# Mutating a nanobody at its interface with HypA

The target was the hydrogenase maturation nickel metallochaperone HypA from a Chloroflexota bacterium: MHEMRTAQRLVDEAVELMAEERAECVTDIEVVLDSAARLTADSVRQQFEVAAHGTPAEGAALHVRLAPGRYWCVDCTFEFSSLAPCGGACPRCGRRVLSLDGEAAAHVVAIGVAAP

The starting design was a 122-residue nanobody: QVQLQESGGGLVQPGGSLRLSCSASGSFFNLDKMGWYRQALGKQRELVANISSRGSTNYIDSVKGRFTISRDNAKNMVYLQMNSLKPEDTAVYFCNAKHRPFGGGTKVISYWGQGTQVTVSS

This is the structural model for those sequences.
């Protein structure tokens, strides 16, 4: 299930970032969800609660924002954002683009952690 | 809320240079430490360099002498000048900023950009 796979990645990333802060629990996670993904904030939040059970991220507040995907045009050497699947084509030249977000539909952009 | 946006990544040959930029926008939080982390495929995210609001810098050993972090507090920008790039520098580079809310100190808020890809290959 794509929602569970996404939720598991968010838990894993949050716990990894918590360890970088040398903390013991995650209190808040802010996530940017690619608006072109076939996922909703509610579905991701529901699956996050399941995936986070028994981890240091259990009970963390999940704040989800939708944002356009980010892309790079190799030929025009510039970054742009797009809401639509045609974001695979450069708005300037119509040629191929690279996704700067990778294939992940959601990205952690902030965490709140409890300091020791 | 603080939002971080990276730019300046790309494809470069060994020995080449890139300059990464990160802008911070949003609320009036006092951002103390800002910095750059990187994550190579299949590895954990690692610190590259950070800089305090007063300009004190710290680098990991593998980038000392090749990378320079700098900060423009008036513009809320942090930069990473990367010289003498090597294939092992290939990674997604993330901007980071830290905020400690007032009070007892039980919470640290760590803000992250979505990352910019740096690829060093011939």

Residues are numbered sequentially along each chain, with no antibody numbering scheme. All structures and binding outcomes here were computed, and none has been checked by experiment.

The site on HypA combined a helical face, bearing E13, L17 and E21, with a neighboring set of strands. The nanobody's CDR3 ran alongside the target strand that spans H107 to A114. Binder residues V108, S110 and W112 formed backbone hydrogen bonds with target residues V113, I111 and V109, respectively, as in a β-sheet. Around this pairing, the binder's R45, K98 and K107 made salt bridges to the target's E13, E21 and D28, in that order.

Each variant carried one mutation in the binder and was compared with the parent, meaning the best design up to that point.

## 1. I109F

The CDR3 mutation I109F was predicted to strengthen binding. Isoleucine had only grazed the target's I111 and G112, whereas phenylalanine packed against G112 and D28. Glycine has no side chain and leaves room on the face of a sheet, which a flat aromatic ring could plausibly cover better than isoleucine. Nearby, the binder's T106 gained packing with target A115, and its K107 with target T27. This variant became the parent.

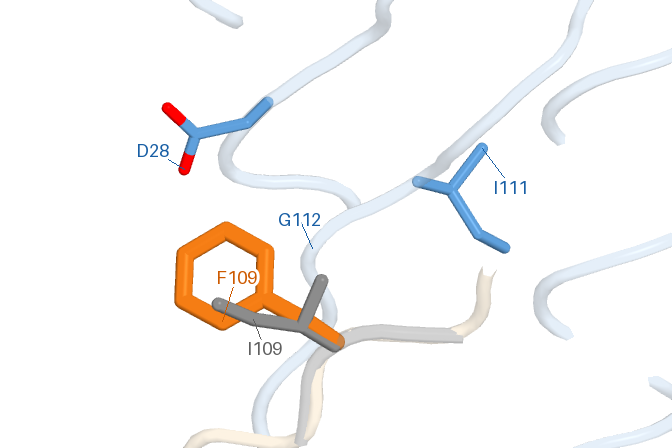
I109F beside target D28, I111 and G112, with the old side chain in gray, the new one in orange and target residues in blue. Throughout, dashed lines are the polar contacts of just the one model drawn; a bond that most other predictions lack is treated as absent in the text.

## 2. Y111G

Y111G, near the end of CDR3, was predicted to weaken binding greatly. The tyrosine had rested against the target's A110, and without it the complex could not be modeled with confidence. Glycine both removes a packing surface and makes the backbone more flexible, and either effect could have unsettled the strand pairing. The parent kept Y111.

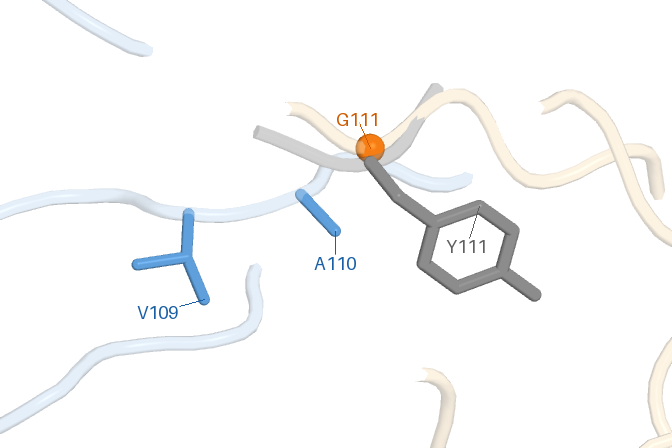
Y111G shown with V109 and A110 of the target.

## 3. S110R

Stronger binding was predicted for S110R. Serine had packed against the target's E21 and formed a hydrogen bond to it. Arginine preserved the backbone bond to target I111, laid its longer chain against L17 and formed salt bridges with both E20 and E21. A nonpolar stem with a charged tip appeared to suit a helix that displays a leucine beside acidic residues.

The gain came despite two losses elsewhere: packing of binder Y37 on target E20, and a hydrogen bond from binder Q114 to target D101. The new parent carried F109 and R110.

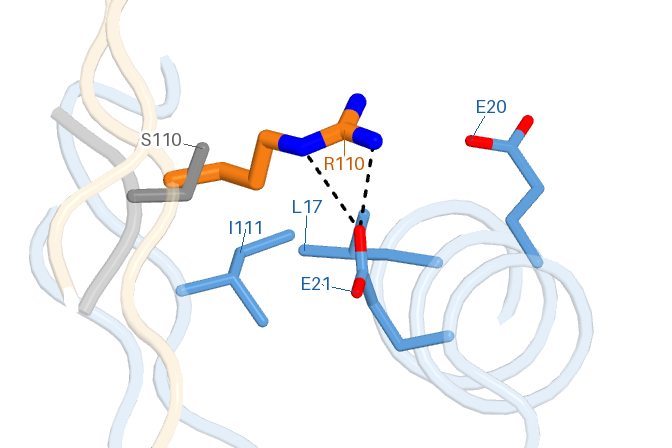
S110R and the target residues L17, E20, E21 and I111.

## 4. R110I

R110I was predicted to weaken binding sharply. The salt bridges, the L17 packing and the backbone bond to target I111 all disappeared, leaving isoleucine in only marginal contact with target V109 and A110. The binder shifted, its T106 losing contact with target A115 and its Q114 no longer packing on target R70. Isoleucine usually sits well in a strand, but it offers nothing to a carboxylate, and its branch near the backbone may also have fitted poorly. R110 stayed.

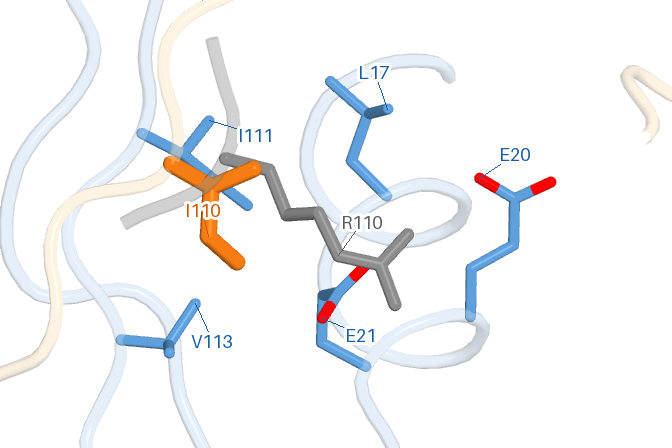
R110I with L17, E20, E21, I111 and V113 of the target.

## 5. F109R

For F109R, the prediction was much weaker binding. The phenylalanine had packed on target D28 and G112, and no reliable arrangement emerged for the arginine variant. A positive charge might have seemed a good partner for D28, but the result suggested that nonpolar coverage of the sheet mattered more here. The mutation was discarded.

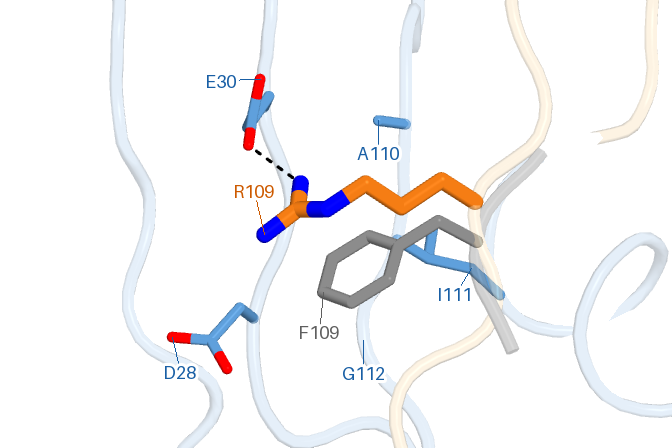
F109R near the target's D28, E30, A110, I111 and G112.

## 6. R110P

Proline at position 110 (R110P) was predicted to weaken binding severely. Arginine had engaged both the target helix and the backbone of target I111, but the variant's placement was too uncertain to assign contacts. Proline lacks the amide hydrogen used in strand pairing, restricts the backbone and cannot form salt bridges, so it probably compromised both roles. The parent was unchanged.

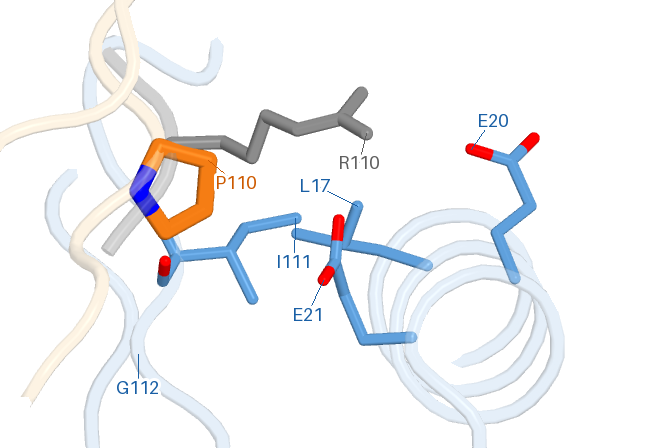
R110P laid onto the parent's pose, with target L17, E20, E21, I111 and G112.

## 7. F109S

A large loss of binding was predicted for F109S. The model no longer settled on a dependable complex. Serine is small and polar, and it presumably could not replace the broad surface that the ring had presented to target D28 and G112. F109 was retained.

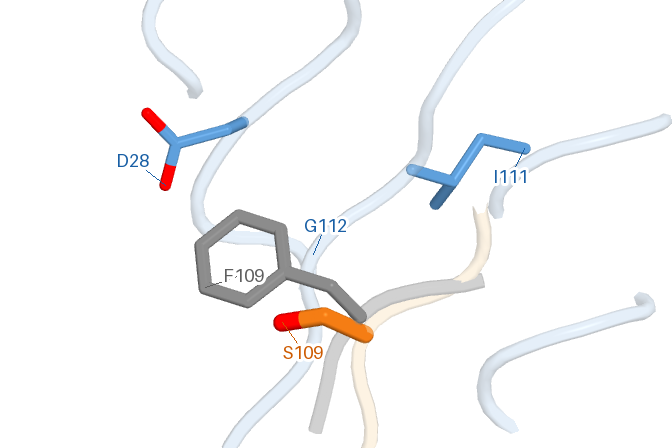
F109S superimposed on the parent's pose beside target D28, I111 and G112.

## 8. R110H

The mutation R110H was predicted to strengthen binding. Histidine gave up the salt bridges to target E20 and E21 but kept the L17 packing and the backbone bond to I111. It also packed against E21 and formed a hydrogen bond with it. In the framework, binder V92 gained a contact with target L100.

The salt bridges were therefore dispensable. A compact ring able to pack and hydrogen-bond at once may have fitted the helix better than a long, flexible chain, although the new framework contact could also have contributed. The parent now carried F109 and H110.

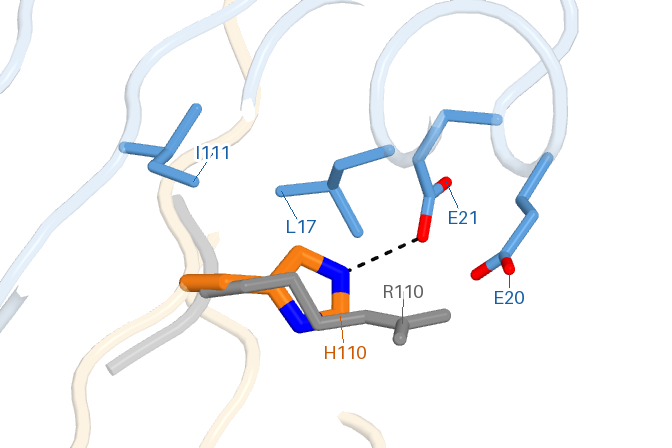
R110H alongside L17, E20, E21 and I111 of the target.

## 9. V108I

V108I left predicted binding essentially unchanged. Like valine, isoleucine formed the backbone bond to target V113, and its extra carbon brought it into contact with target E21. Both residues are β-branched and favor strands, which may explain why they were interchangeable. The added contact brought no evident benefit, and the parent kept valine.

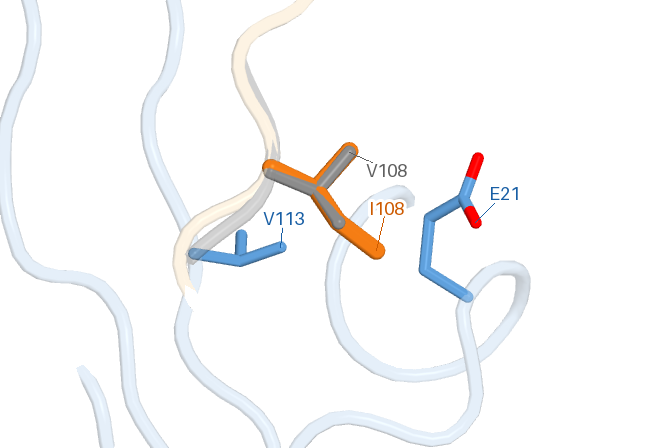
V108I with the target's E21 and V113.

## 10. K107L

K107L was predicted neither to strengthen nor to weaken binding appreciably. Leucine maintained the packing on target T27 but could not keep lysine's salt bridge to D28. Next door, binder T106 remained hydrogen-bonded to the backbone of target A115, now through its own backbone. The salt bridge seemed to be worth little, as is common when water competes for both charges. K107 remained in the parent.

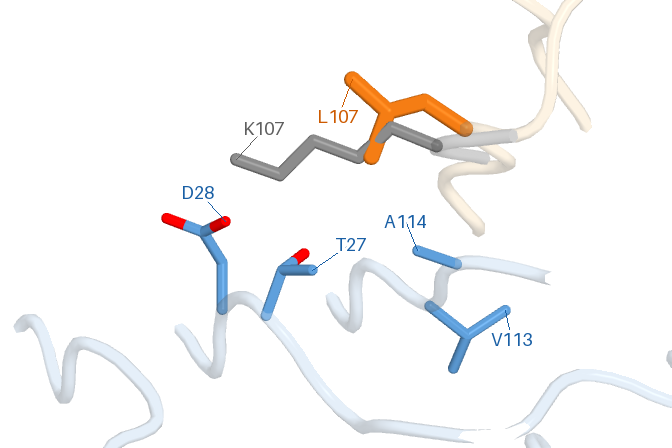
K107L next to target T27, D28, V113 and A114.

## 11. T106G

With T106G, predicted binding stayed about the same. Threonine had packed on target A115 and hydrogen-bonded to its backbone, while glycine merely brushed target V113 and A114. These contacts lay at the end of the paired segment, close to the target's C-terminus, and apparently added little. The variant was not carried forward.

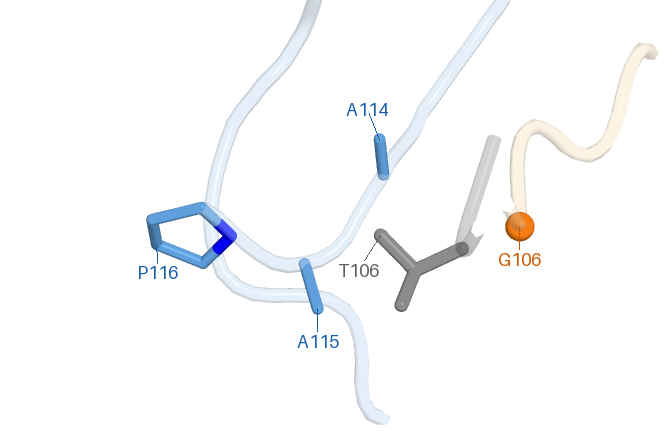
T106G by the target residues A114, A115 and P116.

## 12. F109E

F109E was predicted to weaken binding substantially. Removing the ring that packed on target D28 and G112 left no trustworthy model of the complex. Glutamate would bring a negative charge close to D28, but repulsion was unlikely to be the whole explanation, since arginine and serine had also fared badly. All three replaced a hydrophobic side chain with a polar one. The parent kept F109.

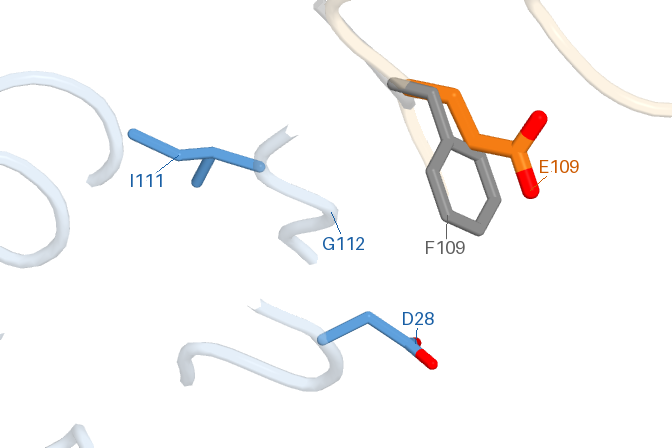
F109E placed on the parent's pose, with D28, I111 and G112 of the target.

## 13. F109S

F109S, this time in the parent carrying H110, was again predicted to weaken binding greatly. With the ring's packing on target D28 and G112 removed, the binder once more could not be placed reliably. Histidine at the adjacent position evidently did not compensate, and the mutation was set aside.

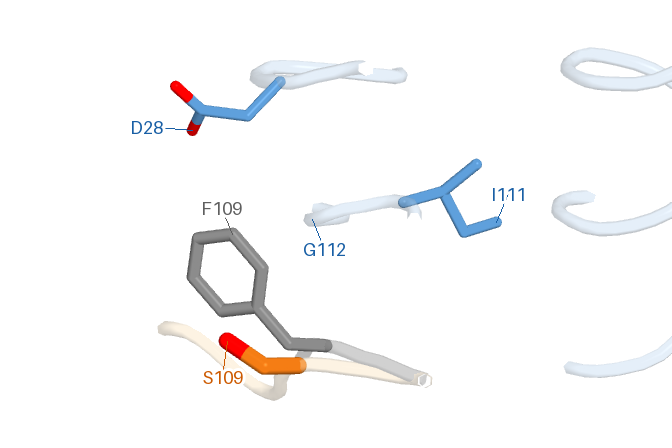
F109S shown with target D28, I111 and G112.

## 14. H110V

Much weaker binding was predicted for H110V. Valine still packed on target L17, but it lost the contacts with E21 and the binder adopted a different pose. Position 110 now packed on target V109 and made its backbone bond there instead of to I111, a change of strand register.

Isoleucine at this position had also displaced the binder. Serine, arginine and histidine had each made a polar contact with E21, which suggested that this contact helped to hold the register, although β-branching may also have been unfavorable. H110 stayed.

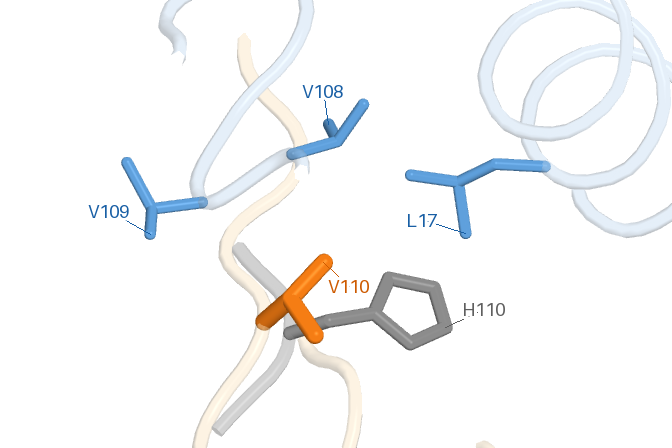
H110V with the parent laid onto the variant's pose, beside target L17, V108 and V109.

## 15. F109W

F109W made little difference to predicted binding. Tryptophan kept the packing on target D28 and G112 and extended it to A110 and I111. This supported the idea that the position favored an aromatic face, but the contacts did not explain why the broader coverage brought no gain. Phenylalanine was retained.

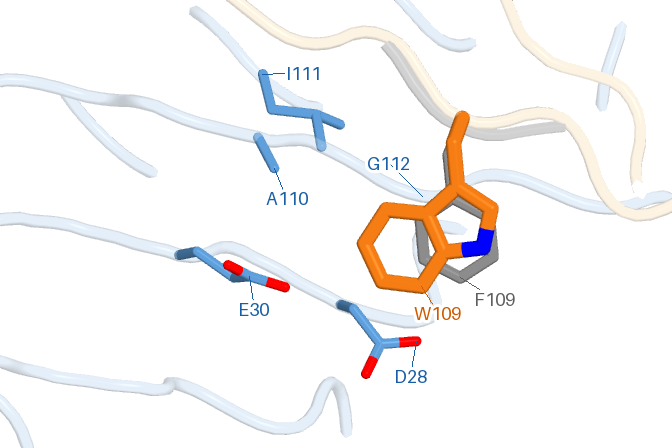
F109W with the target's D28, E30, A110, I111 and G112.

## 16. K107S

K107S was predicted to leave binding much as it was. Serine lost both the salt bridge to target D28 and the packing on T27, making only slight contact with target V113 and A114. Together with K107L, this indicated that neither the charge nor the length of lysine was important. The parent was kept.

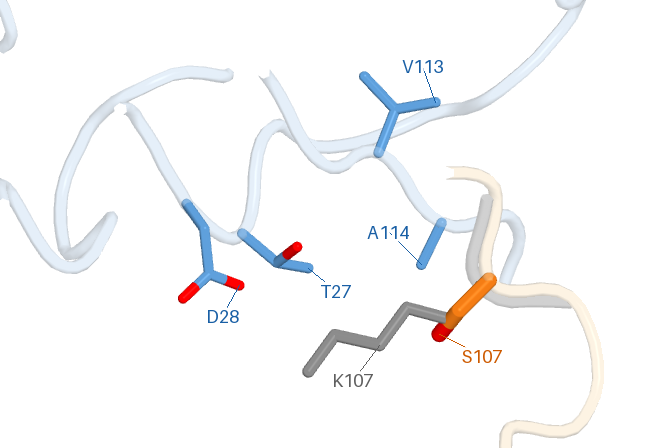
K107S near T27, D28, V113 and A114 of the target.

## The final design

The best design overall was the variant from step 8: QVQLQESGGGLVQPGGSLRLSCSASGSFFNLDKMGWYRQALGKQRELVANISSRGSTNYIDSVKGRFTISRDNAKNMVYLQMNSLKPEDTAVYFCNAKHRPFGGGTKVFHYWGQGTQVTVSS

It differed from the start by I109F and S110H, the latter reached by way of arginine, and was predicted to bind far more strongly. Its interface was modeled with confidence and retained the original strand register. The framework also took part, with binder W112 packing along target V108 to I111, and binder V92 and Q117 against target L100.

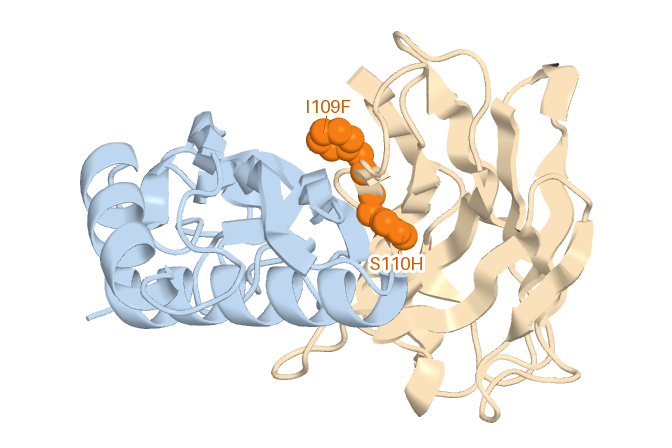
The whole final complex, with the target in pale blue, the binder in pale orange and the side chains that differ from the start as orange spheres.

## What the predictions favor against HypA

The predictions favored a binder that paired with the target's V109, I111 and V113 backbone, with binder positions 109 to 111 carrying the most sensitive side chains tested. Position 109 did best with an aromatic ring, phenylalanine or tryptophan, over target G112 and D28. Position 110 called for a side chain that could both pack on target L17 and make a polar contact with E21, histidine doing best and arginine next. Tyrosine at 111, against target A110, was worth keeping, although only glycine was tried in its place.

Binder positions 106 to 108 tolerated every mutation tried, without a predicted gain. The framework contacts and the salt bridges from binder R45 and K98 persisted in the final design, but those residues were never mutated. The changes to avoid, according to the predictions, were serine or a charged residue at 109, isoleucine, valine or proline at 110, and glycine at 111.